Client: The target is rho guanine nucleotide exchange factor 6-like isoform X1 from Acropora digitifera.

Target sequence: MGLKPRQIVSWFVALGLLEQHQDTNDLELDSFLLDILKDGSLLCRLLNRLKPSTINKIYQERVTEEQRADNITSFLRACQELQLKDDEIFCPTDLDSPESFPRVLQTLDSLENVATGLCNILIETCSDKKSSSYKSIKTQPNQINFAKLSPT

Starting binder: SQEQQDLRAETIIDSLLFLFFRKTIKSGGEYPSTIEAYEIRMEAGKKVARENPKASVKEIIKKLLEELEKLGKPSQKSFAKFLREVLAQ

Co-folded model of the target and the binder:
């Protein structure tokens, strides 16, 4: 069982991407999330916070449909570069309807798991020079130095 | 450069905040942070990184904790405790 909609909102708040809003009830969270994610900009900003400079152009404010498509494409390409599997990554049209929202949640849940690995590697390099736990993470071919590469 | 140090600070701060978020959620708590609290943490992190361009991640975390304790704001108390736990590992 992956992240719940409330936890995804909390994730955005934790990174300063969203102000906490206390009036949104659980019944409205799916539509609230779809609304704030629909232009793709918030997704791109989240990705760049997890791995800086991954997406070099993010369209924000009064986003056109072409700019929306570019945002979403950039986000999905970045997910592939972070080694999310194709069956974990939503399609652009999945943002258009509540019926497809579980696909979006699956992608964000997979991304959260990748983010946990990246953050642990960064922080654990400061606390212990023994390589046992770090080596199991570091032996994966899609390691940390993606920060300077931009897909777009 | 200052841009490189800001980016480095952003990476470190965002990673710490994410791990702090996960710890808070897994213990059954709510994450009561605000954009203001986030901005205080990020500005402190950028200041530390700019002043210490060759410092290790551990040194940045230590100095970040010092900066936040000096400010003494209640909004940073739980995060400062989390940083002490990170440094104790």
């Amino acid at each position: 069982m992956g992240l719940k909609p409330r936890q995804i909102v909390s994730w955005f708040v934790a990174l300063g991407l969203l102000e906490q809003h206390q009036d949104t009830n659980d019944l409205e969270l799916d539509s609230f999330l779809l609304d704030i994610l629909k232009d793709g900009s918030l997704l791109c900003r989240l990705l760049n916070r997890l791995k800086p400079s991954t997406i070099n152009k993010i369209y924000q404010e009064r986003v056109t449909e072409e700019q929306r498509a570019d945002n979403i494409t950039s986000f999905l390409r970045a997910c592939q570069e972070l080694q999310l599997k194709d069956d974990e990554i939503f399609c652009p049209t999945d943002l258009d309807s509540p019926e497809s929202f579980p696909r979006v949640l699956q992608t964000l849940d997979s991304l959260e798991n990748v983010a946990t690995g990246l953050c642990n590697i960064l922080i654990e390099t400061c606390s212990d020079k023994k390589s046992s736990s770090y080596k199991s993470i570091k032996t994966q071919p899609n390691q940390i130095n993606f920060a300077k590469l931009s897909p777009t | 450069s200052q841009e490189q140090q800001d980016l480095r600070a952003e990476t470190i701060i965002d990673s710490l905040l994410f791990l702090f978020f996960r710890k808070t959620i897994k213990s059954g708590g709510e994450y009561p942070s605000t954009i203001e609290a986030y901005e205080i943490r990020m500005e402190a992190g950028k200041k530390v990184a700019r002043e210490n361009p060759k410092a290790s991640v551990k040194e940045i975390i230590k100095k970040l904790l010092e900066e936040l304790e000096k400010l003494g704001k209640p909004s940073q108390k739980s995060f400062a405790k989390f940083l002490r736990e990170v440094l104790a590992q």

All structures and outcomes here are model predictions, untested by experiment.

The binder's Y31, in a loop, rests on the target's V13 and A14. With Y31W, is it predicted to hold on any differently?

Consultant: Not really; predicted binding is about the same, so we keep the starting sequence as the parent. The larger ring also reaches the target's S10, but the binder's I35 loses the target's L18, perhaps offsetting that gain.

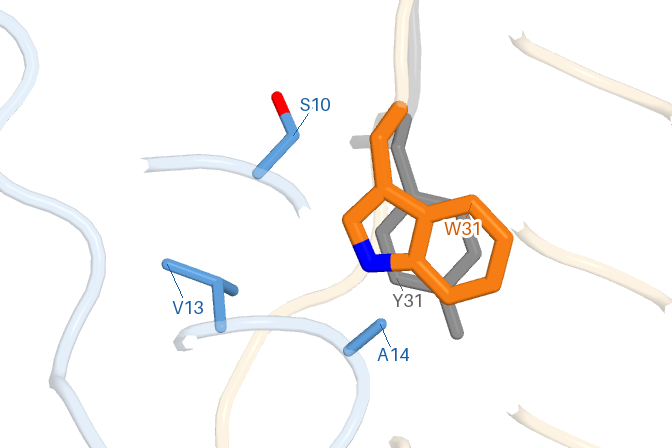
Y31W beside the target's S10, V13 and A14, with old side chains gray, new ones orange and target residues blue. Dashes in these pictures mark polar contacts in a single prediction; only those that persist from model to model count as bonds in the text.

Client: In the binder's first helix, D14 touches the target's L15 and forms a salt bridge with R49. In its second, I35 lies against the target's L18 and E19. Would D14E/I35A be a stronger or a weaker candidate?

Consultant: Much weaker, the predictions suggest, with no reliable bound arrangement. Alanine removes hydrophobic surface and glutamate moves the charge outward, but either could be responsible.

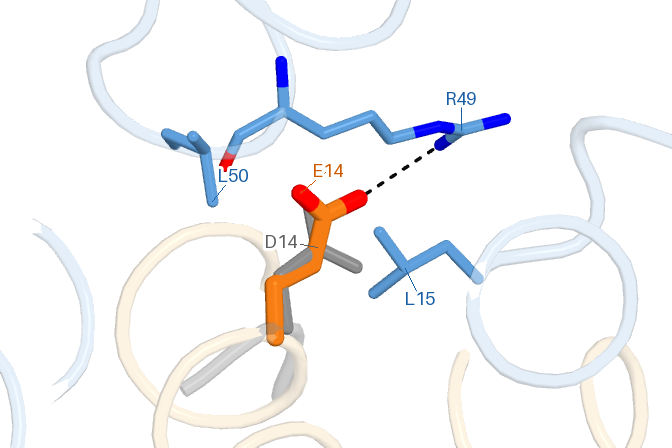
D14E near the target's L15, R49 and L50.

Client: The binder's first-helix F18 nestles among the target's W11, E112, A115, T116 and C119, while its R22 bonds to E112 and T116. Its K58 meets the target's C126, and its terminal Q89 grazes S127. Is F18L/R22P/K58E/Q89E predicted to bind less well than the parent sequence?

Consultant: Yes, far weaker binding is predicted, and the binder has no convincing placement. Proline probably disrupts the helix as well as removing a salt bridge, and leucine offers less surface than phenylalanine, though the effects can't be separated.

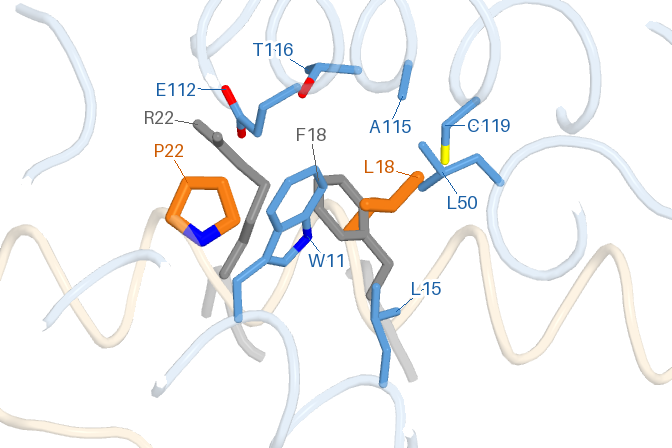
F18L and R22P facing the target's W11, E112, A115, T116 and C119.

Client: The binder's L7 touches the target's P52, and its I12 and L17 skim L122 and A14, respectively. Its second-helix Y38 covers the target's L15, G16 and R49, hydrogen bonding to R49. Is my colleague right that L7I/I12V/L17M/Y38W is expected to bind more poorly?

Consultant: Yes, the prediction sides with your colleague. Tryptophan may be too bulky there, but without a trustworthy model of the complex, contacts can't explain the loss.

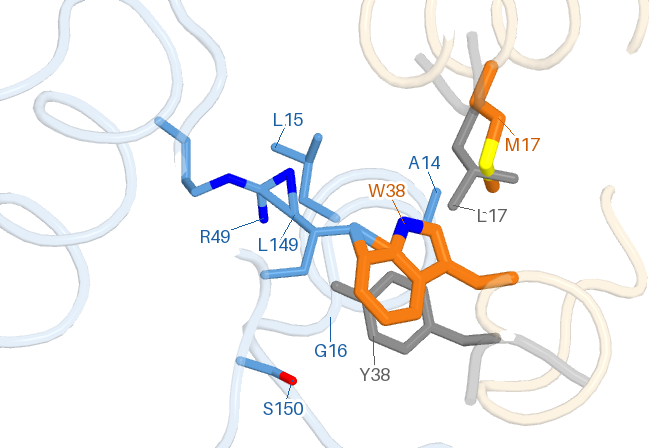
Y38W and L17M near the target's A14, L15, G16 and R49.

Client: Besides L7 on the target's P52, and D14 and Y38 on its R49, the binder has L19 against the target's C119 and I123. Is L7I/D14E/L19M/Y38F likely to be stickier?

Consultant: No, predicted binding is essentially unchanged, so the parent sequence stays. The binder shifts position: I7 loses the target's P52, E14 keeps the salt bridge, M19 adds the target's I144, and F38 keeps its packing without the hydrogen bond. D14E is tolerable in this company, which casts some suspicion on I35A earlier.

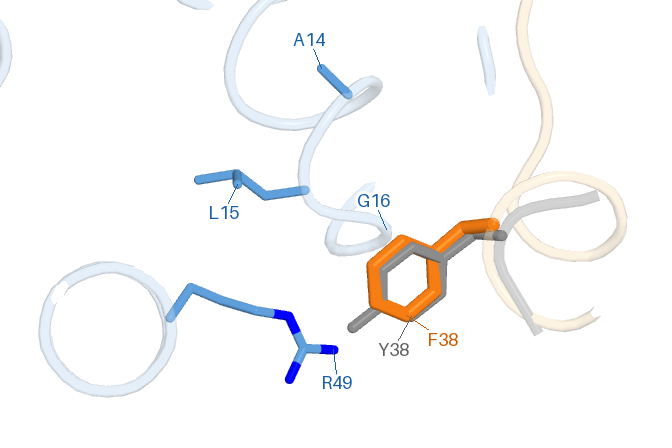
Y38F beside the target's A14, L15, G16 and R49.

Client: If we make only D14N, replacing the aspartate that touches the target's L15 and pairs with R49, does the predicted hold change?

Consultant: Yes, it is predicted to hold on far better, and this becomes the parent sequence. Asparagine gives up the salt bridge but lies against the target's R49 and hydrogen bonds to its backbone. Its amide can donate a hydrogen bond, which aspartate's carboxylate cannot, and that may be worth more than an exposed charge pair.

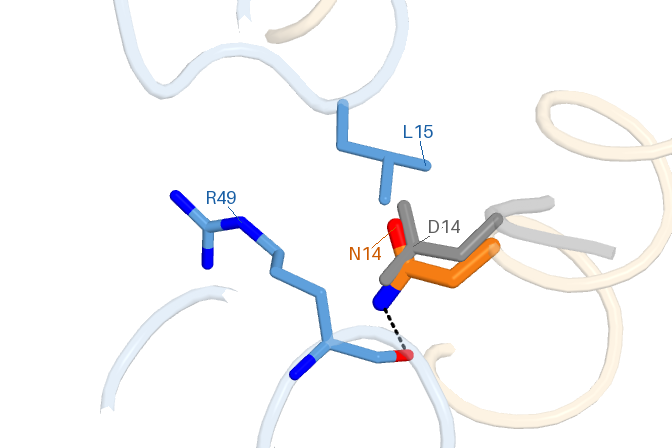
D14N beside the target's L15 and R49.

Client: The binder's first-helix S15 touches the target's C119, and its R22 forms a salt bridge with E112 and a hydrogen bond with T116. Is S15A/R22K a stronger or a weaker candidate?

Consultant: Stronger, by prediction, so both changes carry forward. Lysine keeps both bonds, while alanine touches the target's C119 and now I123. Alanine favors helices and plausibly suits that nonpolar patch, but neither change can be credited alone.

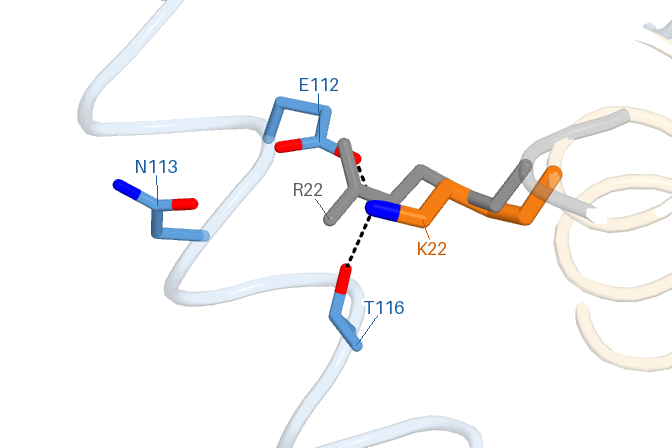
R22K near the target's E112, N113 and T116.

Client: The binder's F21, on the same helix, sits against the target's S10, W11 and A14. Is F21W expected to bind less well than the parent sequence?

Consultant: No, better binding is predicted, and W21 joins the parent sequence. Tryptophan keeps those contacts, reaches the target's L3 and E112, and hydrogen bonds to S10. The site seems to have room for a broader ring, and a partner for its NH.

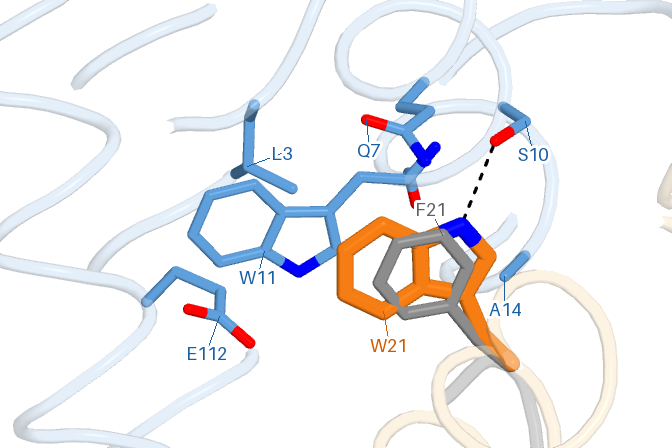
F21W among the target's L3, Q7, S10, W11, A14 and E112.

Client: Consider T11W/W21I/Y31L/I35R. The binder's T11 touches the target's P52, W21 fills the site just described, Y31 covers V13 and A14, and I35 meets L18 and E19, with a backbone hydrogen bond to E19. My colleague thinks the predicted binding is poorer. Do you?

Consultant: Yes, it is predicted to be much poorer. The binder's W11 adds the target's L122, and R35 forms a salt bridge with E19 but leaves L18. I21 loses the target's L3, S10 and E112 while gaining L15, and L31 touches only S10. The lost aromatic packing probably outweighs the gains, though no single change is isolated.

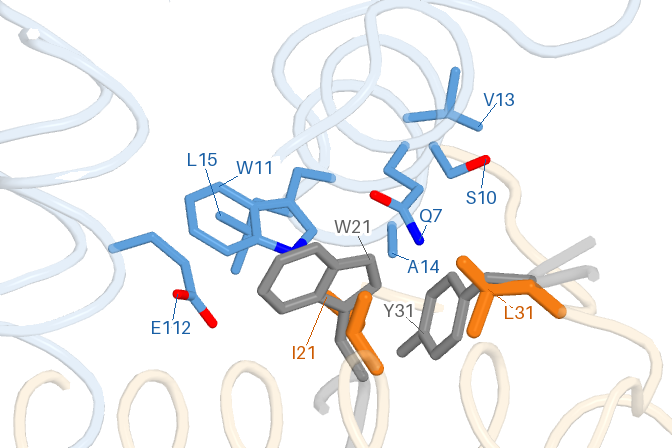
W21I and Y31L near the target's S10, W11, V13, A14 and L15.

Client: The binder's N14 hydrogen bonds to the backbone of the target's R49. Is N14D likely to make it stickier now?

Consultant: No, likely less sticky, according to the prediction. Aspartate still touches the target's R49, but the backbone bond is gone and no salt bridge appears. That supports the idea that the amide matters.

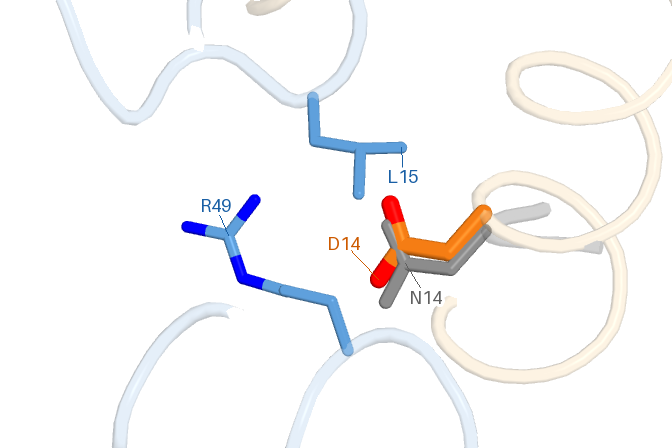
N14D next to the target's L15 and R49.

Client: The binder's loop residue E30 has no stable contact with the target. Does E30K alter the modelled hold?

Consultant: Not really; the computed result is about the same, and we keep E30. Lysine finds no partner either, so charge here seems unimportant, although the binder's Y31 slips off the target's V13.

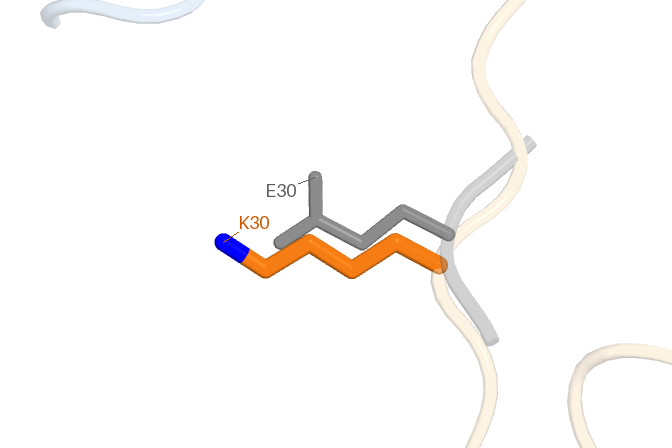
E30K, with no target residue close enough to show.

Client: What about N14Q/Q89W, replacing the binder's backbone-bonding asparagine and the terminal glutamine that grazes the target's S127 and K129? A stronger or a weaker candidate?

Consultant: Weaker, the model suggests. W89 reaches the target's I123, but Q14 touches R49 without the backbone bond, and the binder's I35 loses its own bond to the target's E19. Glutamine may be too long to place its amide well, though W89 could contribute to the loss.

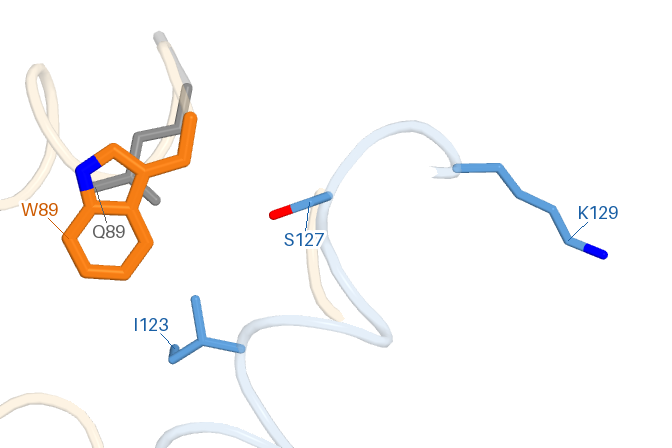
Q89W near the target's I123, S127 and K129.

Client: K62, in the binder's third helix, makes no lasting target contact. Is K62E predicted to bind less well than the parent sequence?

Consultant: No, comparable binding is expected, and the parent sequence stands. Glutamate stays clear of the target too. The binder's neighboring I61 loses the target's C126 at no evident cost.

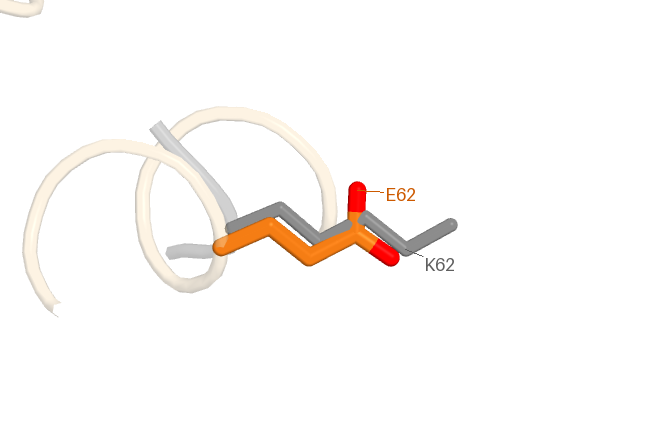
K62E, with no target residue near enough to draw.

Client: The binder's L16 touches the target's I123, F18 lies between W11 and C119, I35 meets L18 and E19, and Y38 bonds to R49. My colleague thinks L16T/F18D/I35T/Y38F is expected to bind more poorly. Is that true?

Consultant: Yes, that is the predicted outcome. Both threonines make only glancing contact, and F38 loses the hydrogen bond. D18 hydrogen bonds to the target's W11 and T116, but puts a negative charge beside E112. Repulsion and lost hydrophobic packing probably both contribute.

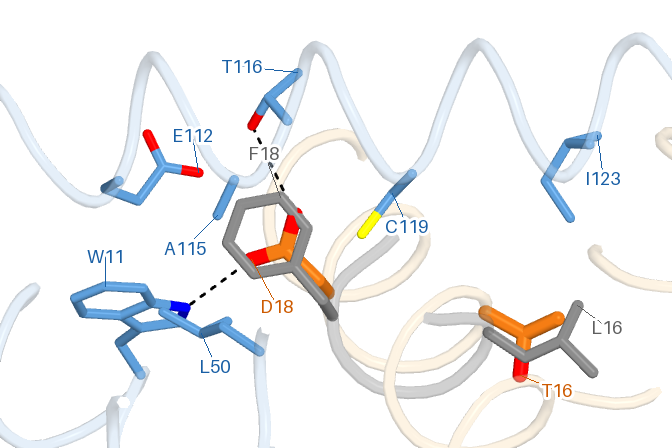
F18D and L16T facing the target's W11, E112, T116, C119 and I123.

Client: The binder's L7 rests on the target's P52, and its L19 on C119 and I123. Is L7V/L19F likely to be stickier?

Consultant: No, it is predicted to be about as sticky, so neither change is kept. Valine retains the target's P52, while phenylalanine keeps C119 and trades I123 for F146. The binder shifts, contacting the target's C126 through its first helix instead of its third, apparently an even exchange.

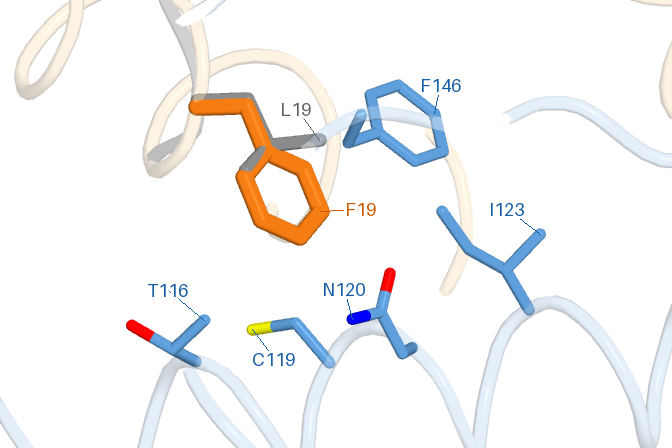
L19F near the target's C119, I123 and F146, with the old binder overlaid on the new pose.

Client: Does N14Q/F18V/L19Y/I25F change the predicted hold? It replaces the binder's N14 at the target's R49, F18 between W11 and C119, L19 on C119 and I123, and I25 on Q7.

Consultant: Yes, it is predicted to lose hold badly. Q14 again lacks the backbone bond, V18 retains only the target's C119, and F25 merely brushes S10, although Y19 preserves leucine's contacts. Weakening two likely anchors together could explain the size of the drop.

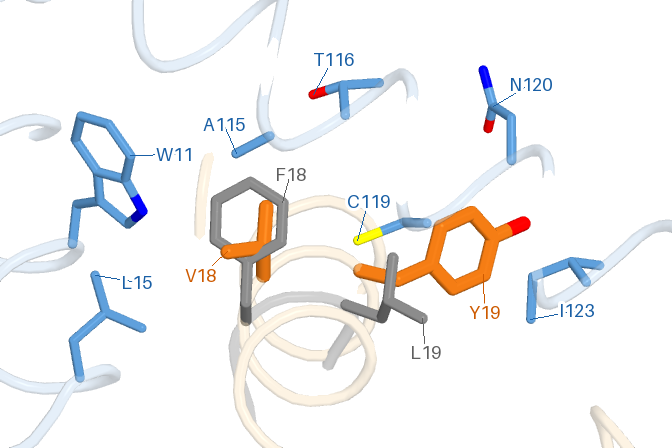
F18V and L19Y near the target's W11, A115, T116, C119 and I123.

Client: The binder's L7 touches the target's P52, its loop residue P32 grazes Q20, and its K26 and K62 have no steady partners. Would L7E/K26E/P32V/K62E be a stronger or a weaker candidate?

Consultant: Stronger, the prediction indicates, so all four are kept. E7 stays on the target's P52 and adds a hydrogen bond to S53. V32 still only grazes the target, and E26 and E62 remain unpartnered. The new bond is a plausible cause, but it isn't isolated, and the binder's added negative charge might matter too.

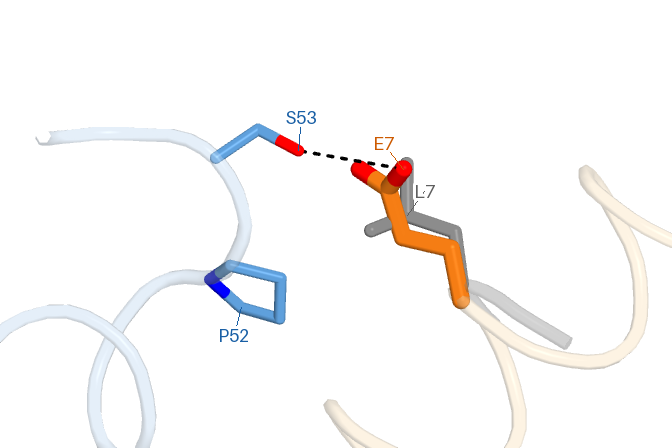
L7E beside the target's P52 and S53.

Client: Which design is best overall?

Consultant: That one, carrying L7E/D14N/S15A/F21W/R22K/K26E/P32V/K62E. It is predicted to bind far better than the start, with a confidently modelled interface.

Final binder: SQEQQDERAETIINALLFLFWKKTIESGGEYVSTIEAYEIRMEAGKKVARENPKASVKEIIEKLLEELEKLGKPSQKSFAKFLREVLAQ

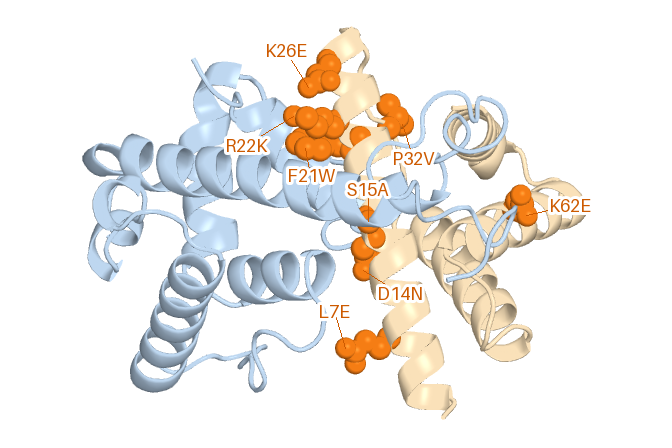
The final complex, with the target pale blue, the binder pale orange and side chains that differ from the start as orange spheres.

Client: So what does this target want from a binder?

Consultant: The predictions favor an interface carried mainly by the binder's first helix. The clearest preferences are asparagine at 14, bonding to the backbone of the target's R49, and tryptophan at 21, covering the target's W11 and bonding to S10.

They also favor keeping phenylalanine at 18 between the target's W11 and C119, nonpolar side chains at 15, 16 and 19 toward its C119 and I123, and a positive charge at 22 for its E112. Glutamate at 7 may help by reaching the target's S53. Beyond that helix, keep aromatics at 31 and 38 and isoleucine at 35, against the target's stretch from V13 to E19. These preferences are less certain, resting mostly on combined changes.

Avoid aspartate at 14, and probably glutamine too. Smaller or acidic residues at 18, a smaller one at 21, proline at 22 and replacements at 35 appeared only in candidates predicted to be weaker. Reversing the charge at 30 or 62 alone makes little predicted difference.